Side-chain changes in a minibinder designed against ribosome maturation factor RimM

Target, RimM from Pseudomonadota: MSALKQATAPEQALVVGRITSVYGVKGWVKLYSHTEPMTGIFDYSHWWLKTSTGWKRIELNQGRTQGRGLVASIKGYADRDIVREICGQDIYIDVKDLPELDDGDFYWSQLEGLTVTTKEGVLLGKVSQLMETGANDVVVVRACEGSYDREERLIPYVPETYILDVNLESKAMVVDWDPEF

Starting binder: RTELERIREDGEALDRNAGRISKRELLRQAGILLMDAAILAKELKPSQSDDIRQVRELIRMFMRMMLAAQ

Co-folded model of the target and the binder:
Amino acid sequence: MSALKQATAPEQALVVGRITSVYGVKGWVKLYSHTEPMTGIFDYSHWWLKTSTGWKRIELNQGRTQGRGLVASIKGYADRDIVREICGQDIYIDVKDLPELDDGDFYWSQLEGLTVTTKEGVLLGKVSQLMETGANDVVVVRACEGSYDREERLIPYVPETYILDVNLESKAMVVDWDPEF
Amino acid sequence: RTELERIREDGEALDRNAGRISKRELLRQAGILLMDAAILAKELKPSQSDDIRQVRELIRMFMRMMLAAQ
Repeated sequence: MSALKQATAPEQALVVGRITSVYGVKGWVKLYSHTEPMTGIFDYSHWWLKTSTGWKRIELNQGRTQGRGLVASIKGYADRDIVREICGQDIYIDVKDLPELDDGDFYWSQLEGLTVTTKEGVLLGKVSQLMETGANDVVVVRACEGSYDREERLIPYVPETYILDVNLESKAMVVDWDPEF
Repeated sequence: RTELERIREDGEALDRNAGRISKRELLRQAGILLMDAAILAKELKPSQSDDIRQVRELIRMFMRMMLAAQ
């Protein structure tokens, strides 16, 4: 339906980074990336910025690593004064533009907010975040209305062992976890 | 010593030293112990109620450490 005209907003926005500061005098910016690897933010042909007047589509011109960070130039932003207007803003993409993952793999953002129940049907809460530990990643489950108790839980993210099912359509996660843990 | 005793001893030592190591190292070590305890929990039979209670308490301790470290 909109194939003949460019979208004015993302259908489902996902934050993937932030423009942090000006880099140099030719309109480049420093940015922070939430992607893994951090250069994956450059795999998108355009980004969205959420401004006070609505969504703004910007197109990447070039991007590269610089030291331990990332720098990019944006089409139409060649002047340091103009670029300052977008510093401090989050960088979004549309979820439909995410790369496909292998079957059974999920982005962490997809798991946030899922309702977590045990295989016995006990409600533990909702996924509030995932946490990298250096050993296994863990799912942080925060209590919600009607949950077994008010405790937060950390459940190892190990598919088939502790995470038995993830259903993004119903927003449900089934776990093998003792409620008294 | 049993696996339960090892996990308990290592967990108690980590707890005593939590203020003397980085939050990142605390999270890493507690995450390993959480996994060890979770694995042990799956091996316990329902008749081993005292061991189940101890493992439950250890899992709770490790979760508290990890939440405090973030």

All structures and binding effects described here were computed, and however plausible, they remain unmeasured predictions.

1. Leu34Phe was predicted to strengthen binding relative to the starting design. Leu34, on binder helix 2, had only grazed target Val138 and Leu154, whereas the phenyl ring packed against both and reached Pro156 and Trp177. Binder Met35 traded target Tyr162 for Asn136. Fuller coverage of the hydrophobic patch may have helped in this background. The variant became the template, the design on which subsequent changes were made.

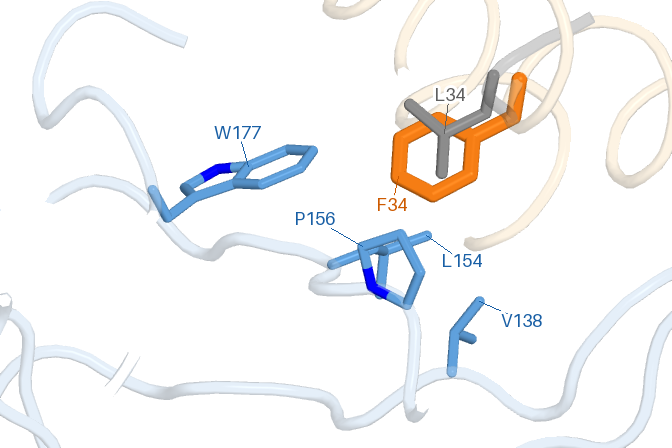
Leu34Phe, with the old side chain in gray, the new one in orange and target Val138, Leu154, Pro156 and Trp177 in blue. Dashes in these pictures mark polar contacts in a single prediction; the text goes by what most predictions agree on, which may be fewer bonds.

2. Gly31Gln + Leu67Ile ranked far lower than the template. Gly31, on helix 2, had scarcely met the target's Thr133–Asn136 loop. Glutamine lay against Thr133 and Asn136 and hydrogen-bonded to the latter's backbone, but neighboring binder residues 32, 34 and 35 each lost contacts. On helix 3, isoleucine nearly gave up the packing of Leu67 against target Glu152 and Leu154. Either disturbance could have outweighed the new bond.

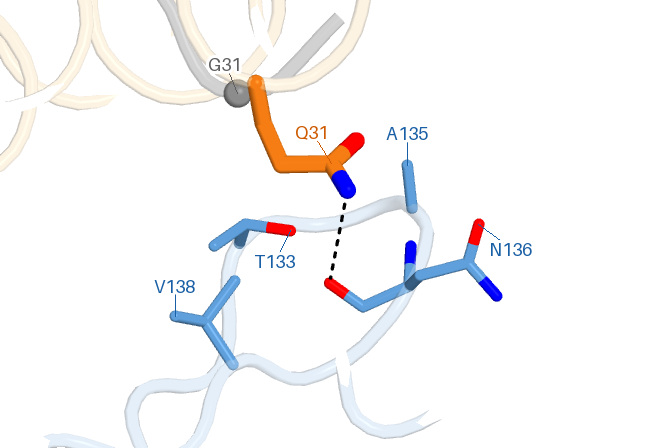
Gly31Gln beside target Thr133, Ala135, Asn136 and Val138.

3. Met63Asp + Met66Tyr was computed to be highly unfavorable. On helix 3, Met63 had rested on target Arg153 and Leu154, which the shorter aspartate hardly reached. Tyr66 kept the methionine's contacts with target Thr133 and Leu154, adding Met131 and a hydrogen bond to the Glu132 backbone. Lost packing and a carboxylate near nonpolar surface were plausible costs, although the tyrosine could also have contributed.

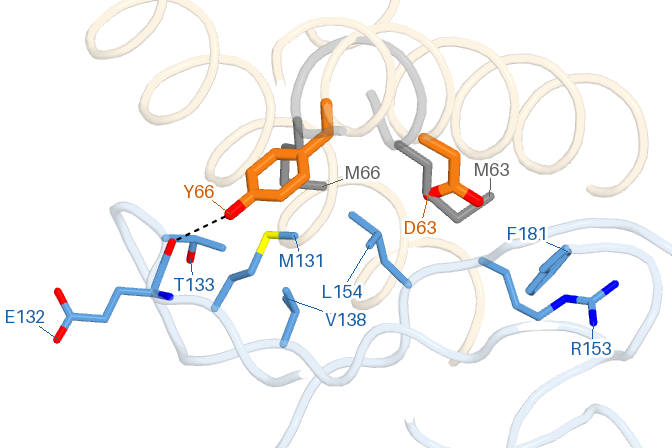
Met63Asp + Met66Tyr with target Met131, Glu132, Thr133, Arg153 and Leu154.

4. Ala38Leu lowered predicted affinity. The helix 2 alanine had fitted against target Tyr162 and Trp177, with a backbone hydrogen bond to Tyr162. Leucine additionally touched Pro156 and Phe181, but that bond disappeared, and binder Phe34, Ala41 and Lys42 lost contact with target Val138, Phe181 and Thr161, respectively. The larger side chain probably kept the helix from seating closely.

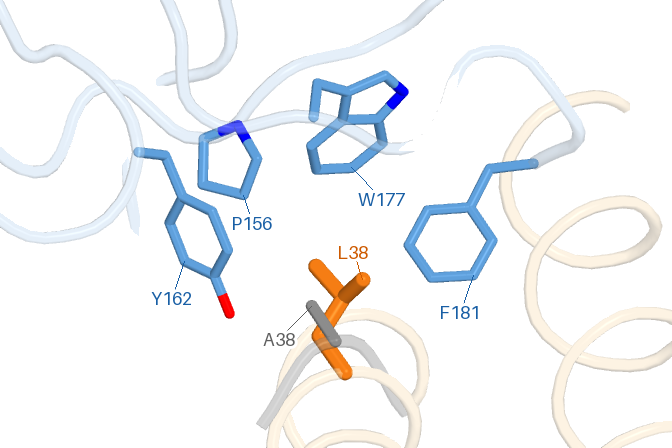
Ala38Leu among target Pro156, Tyr162, Trp177 and Phe181.

5. Gly31Glu + Leu67Val was predicted to be very harmful. Unlike glycine, Glu31 packed against target Thr133 and Asn136, and it hydrogen-bonded to both the backbone and side chain of Asn136. Binder residues 32, 34 and 35 lost the same contacts as in variant 2, while Val67 kept target Leu154 but not Glu152. Both variants paired a polar residue at 31 with a β-branched one at 67, so the cause remained unresolved.

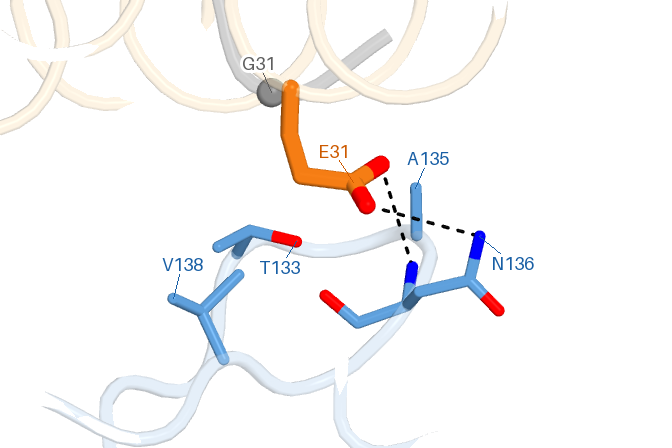
Gly31Glu beside target Thr133, Ala135, Asn136 and Val138.

6. Ala13Glu + Met63Gln ranked higher and became the template. Position 13, on helix 1, made no lasting target contact as either residue. Gln63 preserved the methionine's packing against target Arg153 and Leu154 and added a hydrogen bond to the Leu154 backbone. A long, neutral amide appeared well suited to this exposed strand backbone, although the pair alone could not establish which change mattered.

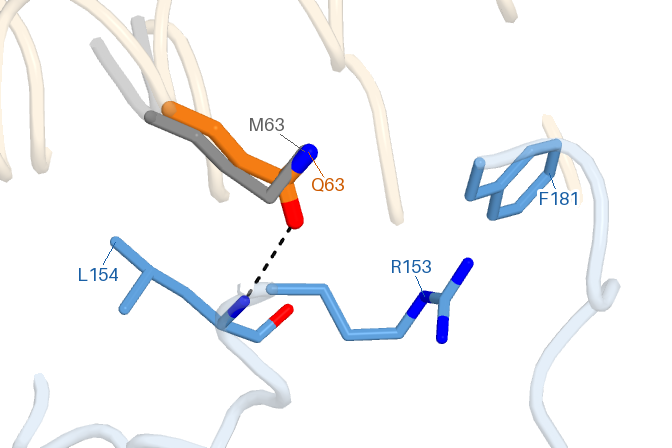
Met63Gln with target Arg153, Leu154 and Phe181.

7. Phe34Lys + Ala38Phe was predicted to weaken binding severely. No reliable bound arrangement emerged, so the new contacts could not be described. In the template, Phe34 and Ala38 together covered target Val138, Leu154, Pro156, Tyr162 and Trp177. Introducing a charge at this hydrophobic patch, and a ring where leucine had already seemed too large, may have disrupted the center of the interface.

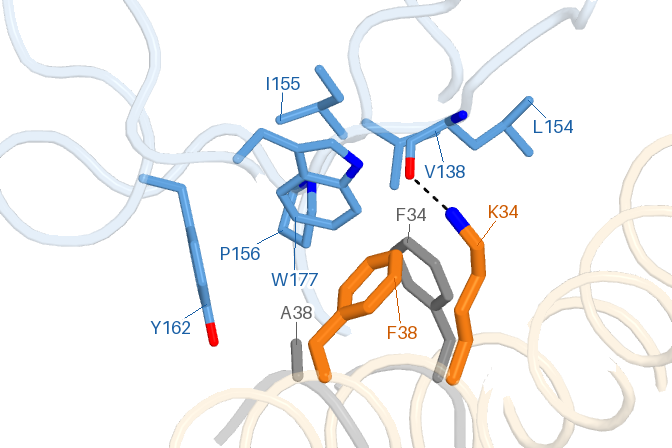
Phe34Lys + Ala38Phe with target Val138, Leu154, Pro156, Tyr162 and Trp177.

8. Gly31Met + Arg60Lys left predicted affinity about the same, and the template was retained. Met31 filled the space beside glycine, meeting target Thr133, Ala135, Asn136, Val138 and Pro156. On helix 3, Lys60 lay against target Phe181 but lacked the arginine's salt bridge and backbone hydrogen bond to Glu180. Binder Ala38 also lost its bond to target Tyr162. Gains and losses may have canceled, and position 31 evidently could accommodate a flexible, nonpolar side chain.

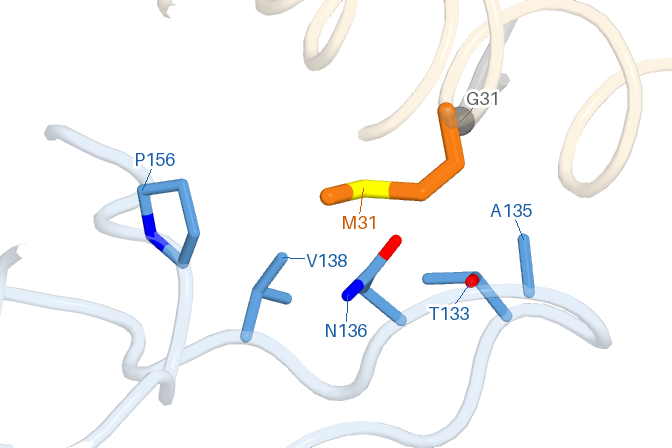
Gly31Met against target Thr133, Ala135, Asn136, Val138 and Pro156.

9. Met66Glu + Leu67Met was computed to be unfavorable. Met66 had spanned target Thr133, Val138 and Leu154, of which glutamate retained only Leu154. Met67 kept the leucine's contacts with target Glu152 and Leu154 and added Arg153. The charge and reduced packing at 66 seemed the likelier liability, though neither change was examined alone.

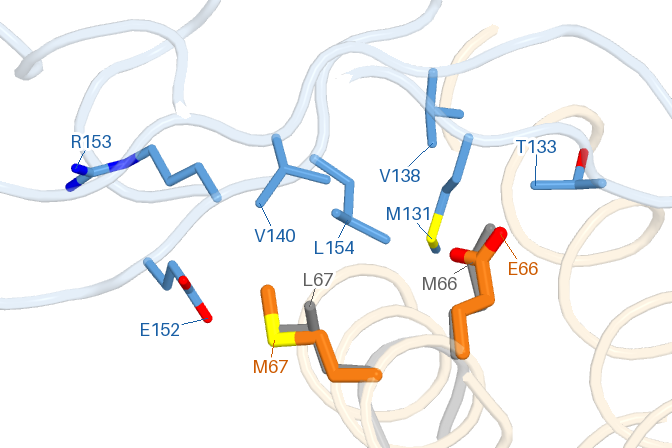
Met66Glu + Leu67Met with target Thr133, Val138, Glu152, Arg153 and Leu154.

10. Phe34Met was predicted to be harmless but offered no gain, so the template stood. Methionine held target Leu154 and Pro156 while releasing Val138 and Trp177. Elsewhere, the bond from binder Ala38 to target Tyr162 and the salt bridge from binder Arg60 to target Glu180 were lost. The contacts did not explain this tolerance, though methionine preserved the site's nonpolar character.

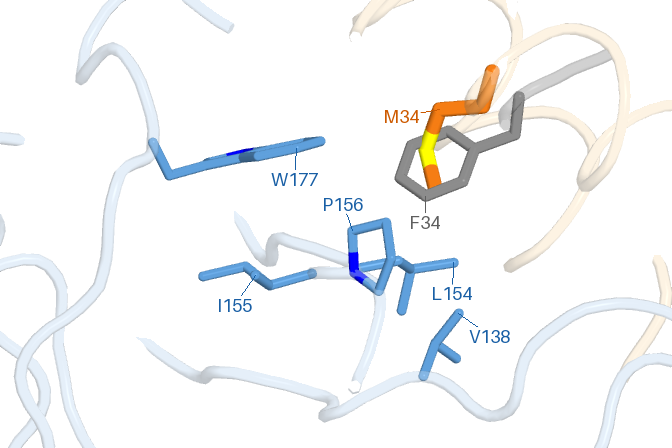
Phe34Met with target Val138, Leu154, Pro156 and Trp177.

11. Predicted affinity was much lower for Phe34Val + Gln70Trp. Of the phenylalanine's target partners, the short valine reached only Pro156. At the binder's C terminus, Trp70 lay against target Gln129 and Met131 without the glutamine's hydrogen bond to Gln129. Binder Gln63 also lost its packing, and Ala38 its hydrogen bond. An underfilled hydrophobic patch may have loosened both helices, compounding the terminal loss.

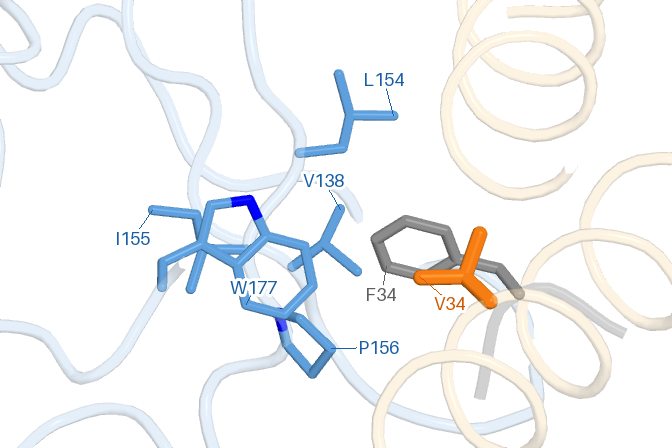
Phe34Val with target Val138, Leu154, Pro156 and Trp177.

12. Ala41Met + Arg56Asn ranked far below the template. Methionine at 41, on helix 2, touched only target Phe181, as alanine had. On helix 3, Asn56 also kept Phe181 but lost the arginine's salt bridge to target Asp178 and its packing against Glu180. Binder Arg60 lost its salt bridge too. Poorer charge pairing with the target's acidic tail was a likely cause, though crowding by Met41 was not excluded.

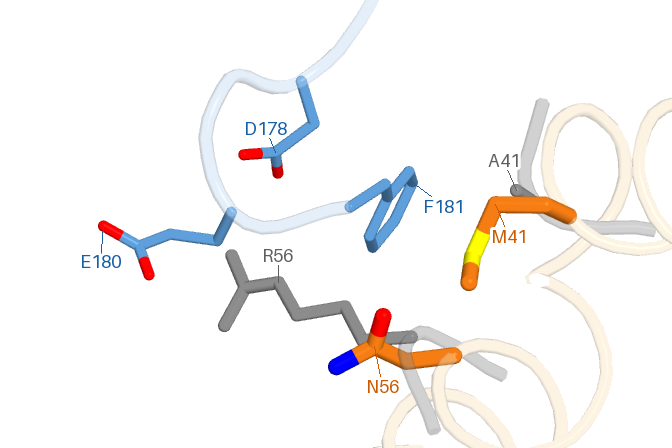
Ala41Met + Arg56Asn near target Asp178, Glu180 and Phe181.

13. Lys42Glu + Arg60Met was predicted to be strongly harmful. Lys42, on helix 2, had lain along target Thr161 and Tyr162 and formed a salt bridge with Asp176. Glutamate retained only Tyr162, to which it hydrogen-bonded. Met60 abandoned target Glu180 and found no steady partner. Removing positive charges and adding a negative one probably suited this acidic region poorly.

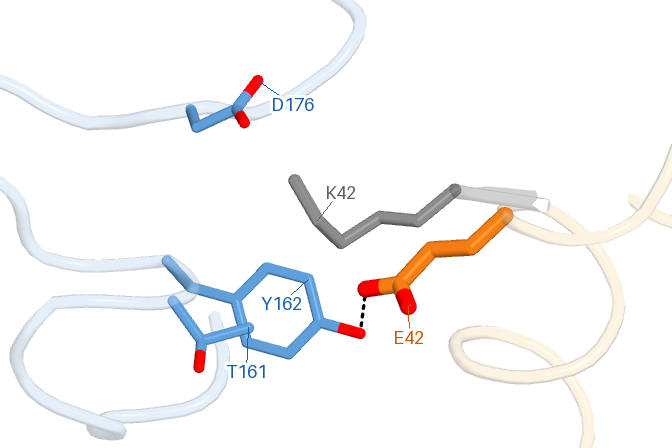
Lys42Glu near target Thr161, Tyr162 and Asp176.

14. Phe34Leu, a return to the starting residue, ranked about level with the template, which was kept. Leucine contacted target Leu154 and Trp177 but missed Val138 and Pro156. Its fit differed from that in the starting design, where it had made only glancing contact. The advantage of phenylalanine in variant 1 therefore seemed modest or dependent on the surrounding sequence.

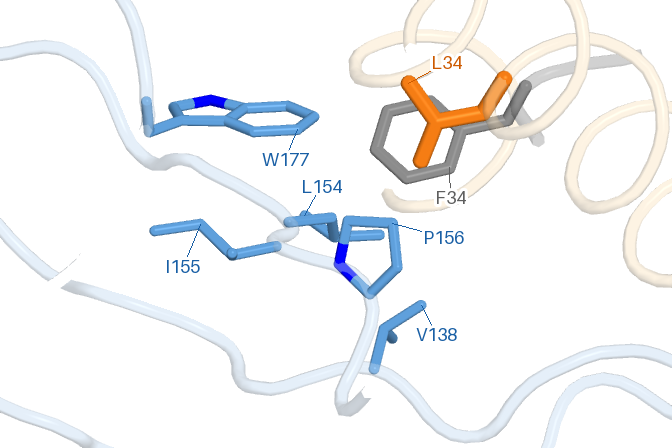
Phe34Leu with target Val138, Leu154, Pro156 and Trp177.

15. Leu27Phe + Lys42Tyr was predicted to weaken binding. On helix 2, Phe27 met the same target residues as leucine, Met131 and Thr133, while binder Arg28 lost target Gly134 and binder Gln70 lost its bond to target Gln129. Tyr42 preserved packing against target Thr161 and Tyr162 but could not form the Asp176 salt bridge. The rings thus appeared to cost polar interactions without gaining partners.

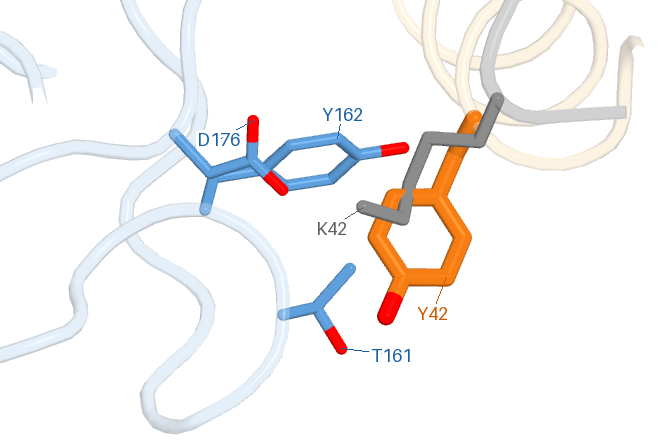
Lys42Tyr near target Thr161, Tyr162 and Asp176.

16. Leu27Trp + Gln70Trp ranked lower. Trp27 added target Glu132 to the leucine's contacts with Met131 and Thr133. Trp70 kept Met131 but lost the hydrogen bond to target Gln129, as in variant 11. Extra aromatic bulk at this end of the interface apparently did not make up for that bond, although the individual effects were unknown.

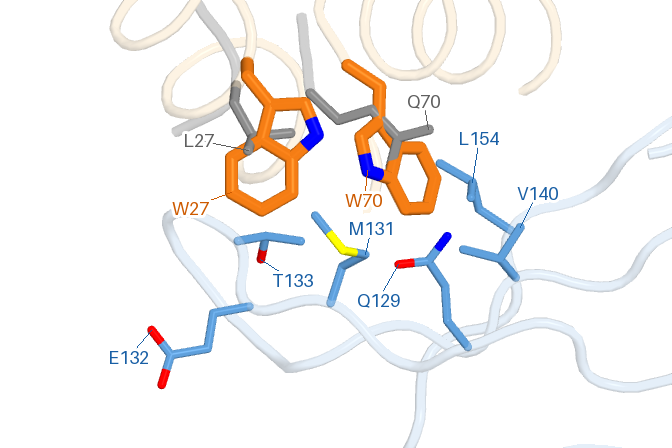
Leu27Trp + Gln70Trp with target Gln129, Met131, Glu132 and Thr133.

17. For Phe34Tyr, predicted affinity was lower. Tyrosine kept target Leu154, Pro156 and Trp177 and hydrogen-bonded to the Leu154 backbone, but lost Val138. Methionine and leucine had also lacked Val138 without penalty, so the hydroxyl was the likelier cause. Burying it may have cost more than the bond returned, particularly with binder Gln63 already bonded to the same target residue.

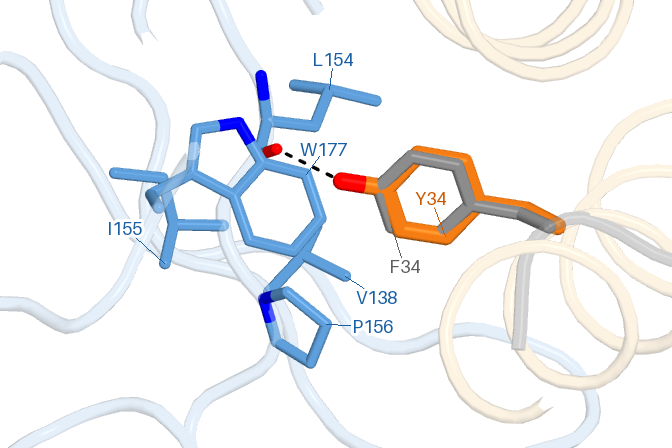
Phe34Tyr with target Val138, Leu154, Pro156 and Trp177.

18. Gln63Met was computed to be unfavorable. The restored methionine still packed against target Arg153 and Leu154 but could not reproduce the hydrogen bond to the Leu154 backbone, and binder Met66 lost target Thr133. Because Glu13 remained, this variant isolated position 63 and supported glutamine as a source of the gain in variant 6.

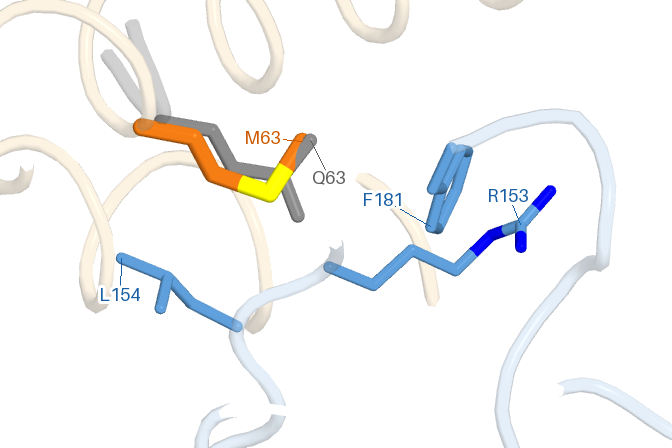
Gln63Met with target Arg153, Leu154 and Phe181.

The best design was variant 6, carrying Ala13Glu + Leu34Phe + Met63Gln. It ranked far higher than the starting binder, and its interface was predicted with confidence.

Final binder: RTELERIREDGEELDRNAGRISKRELLRQAGILFMDAAILAKELKPSQSDDIRQVRELIRMFQRMMLAAQ

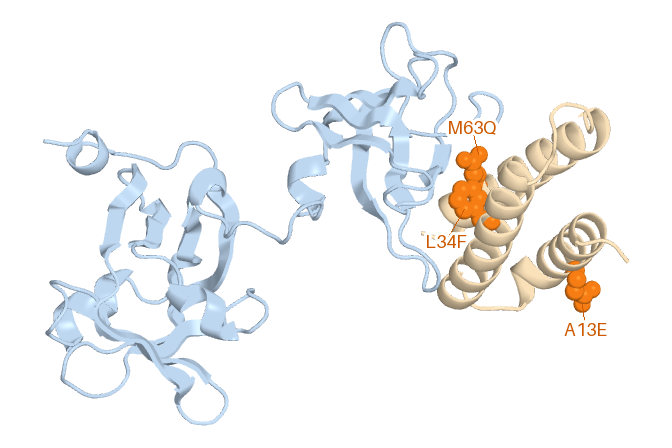
The final complex, with the target in pale blue, the binder in pale orange and side chains that differ from the start as orange spheres.

Overall, the predictions favored a sizable nonpolar residue at binder position 34, over target Val138, Leu154, Pro156 and Trp177. Phenylalanine served, with leucine and methionine comparable in the final background. They also favored a small alanine at 38, against target Tyr162 and Trp177, and glutamine at 63, where it could both pack and bond to the target Leu154 backbone.

Evidence from paired changes was less specific. It supported keeping binder Lys42, Arg56 and Arg60 opposite target Asp176, Asp178 and Glu180, nonpolar Leu27, Met66 and Leu67 over the target surface around Met131, Thr133 and Leu154, and Gln70 bonded to target Gln129. The predictions argued against bulk at 38, a hydroxyl at 34 and, less certainly, charge at the hydrophobic patch, β-branching at 34 or 67 and large rings at 27 or 70. New hydrogen bonds were favored only where the surrounding packing was preserved.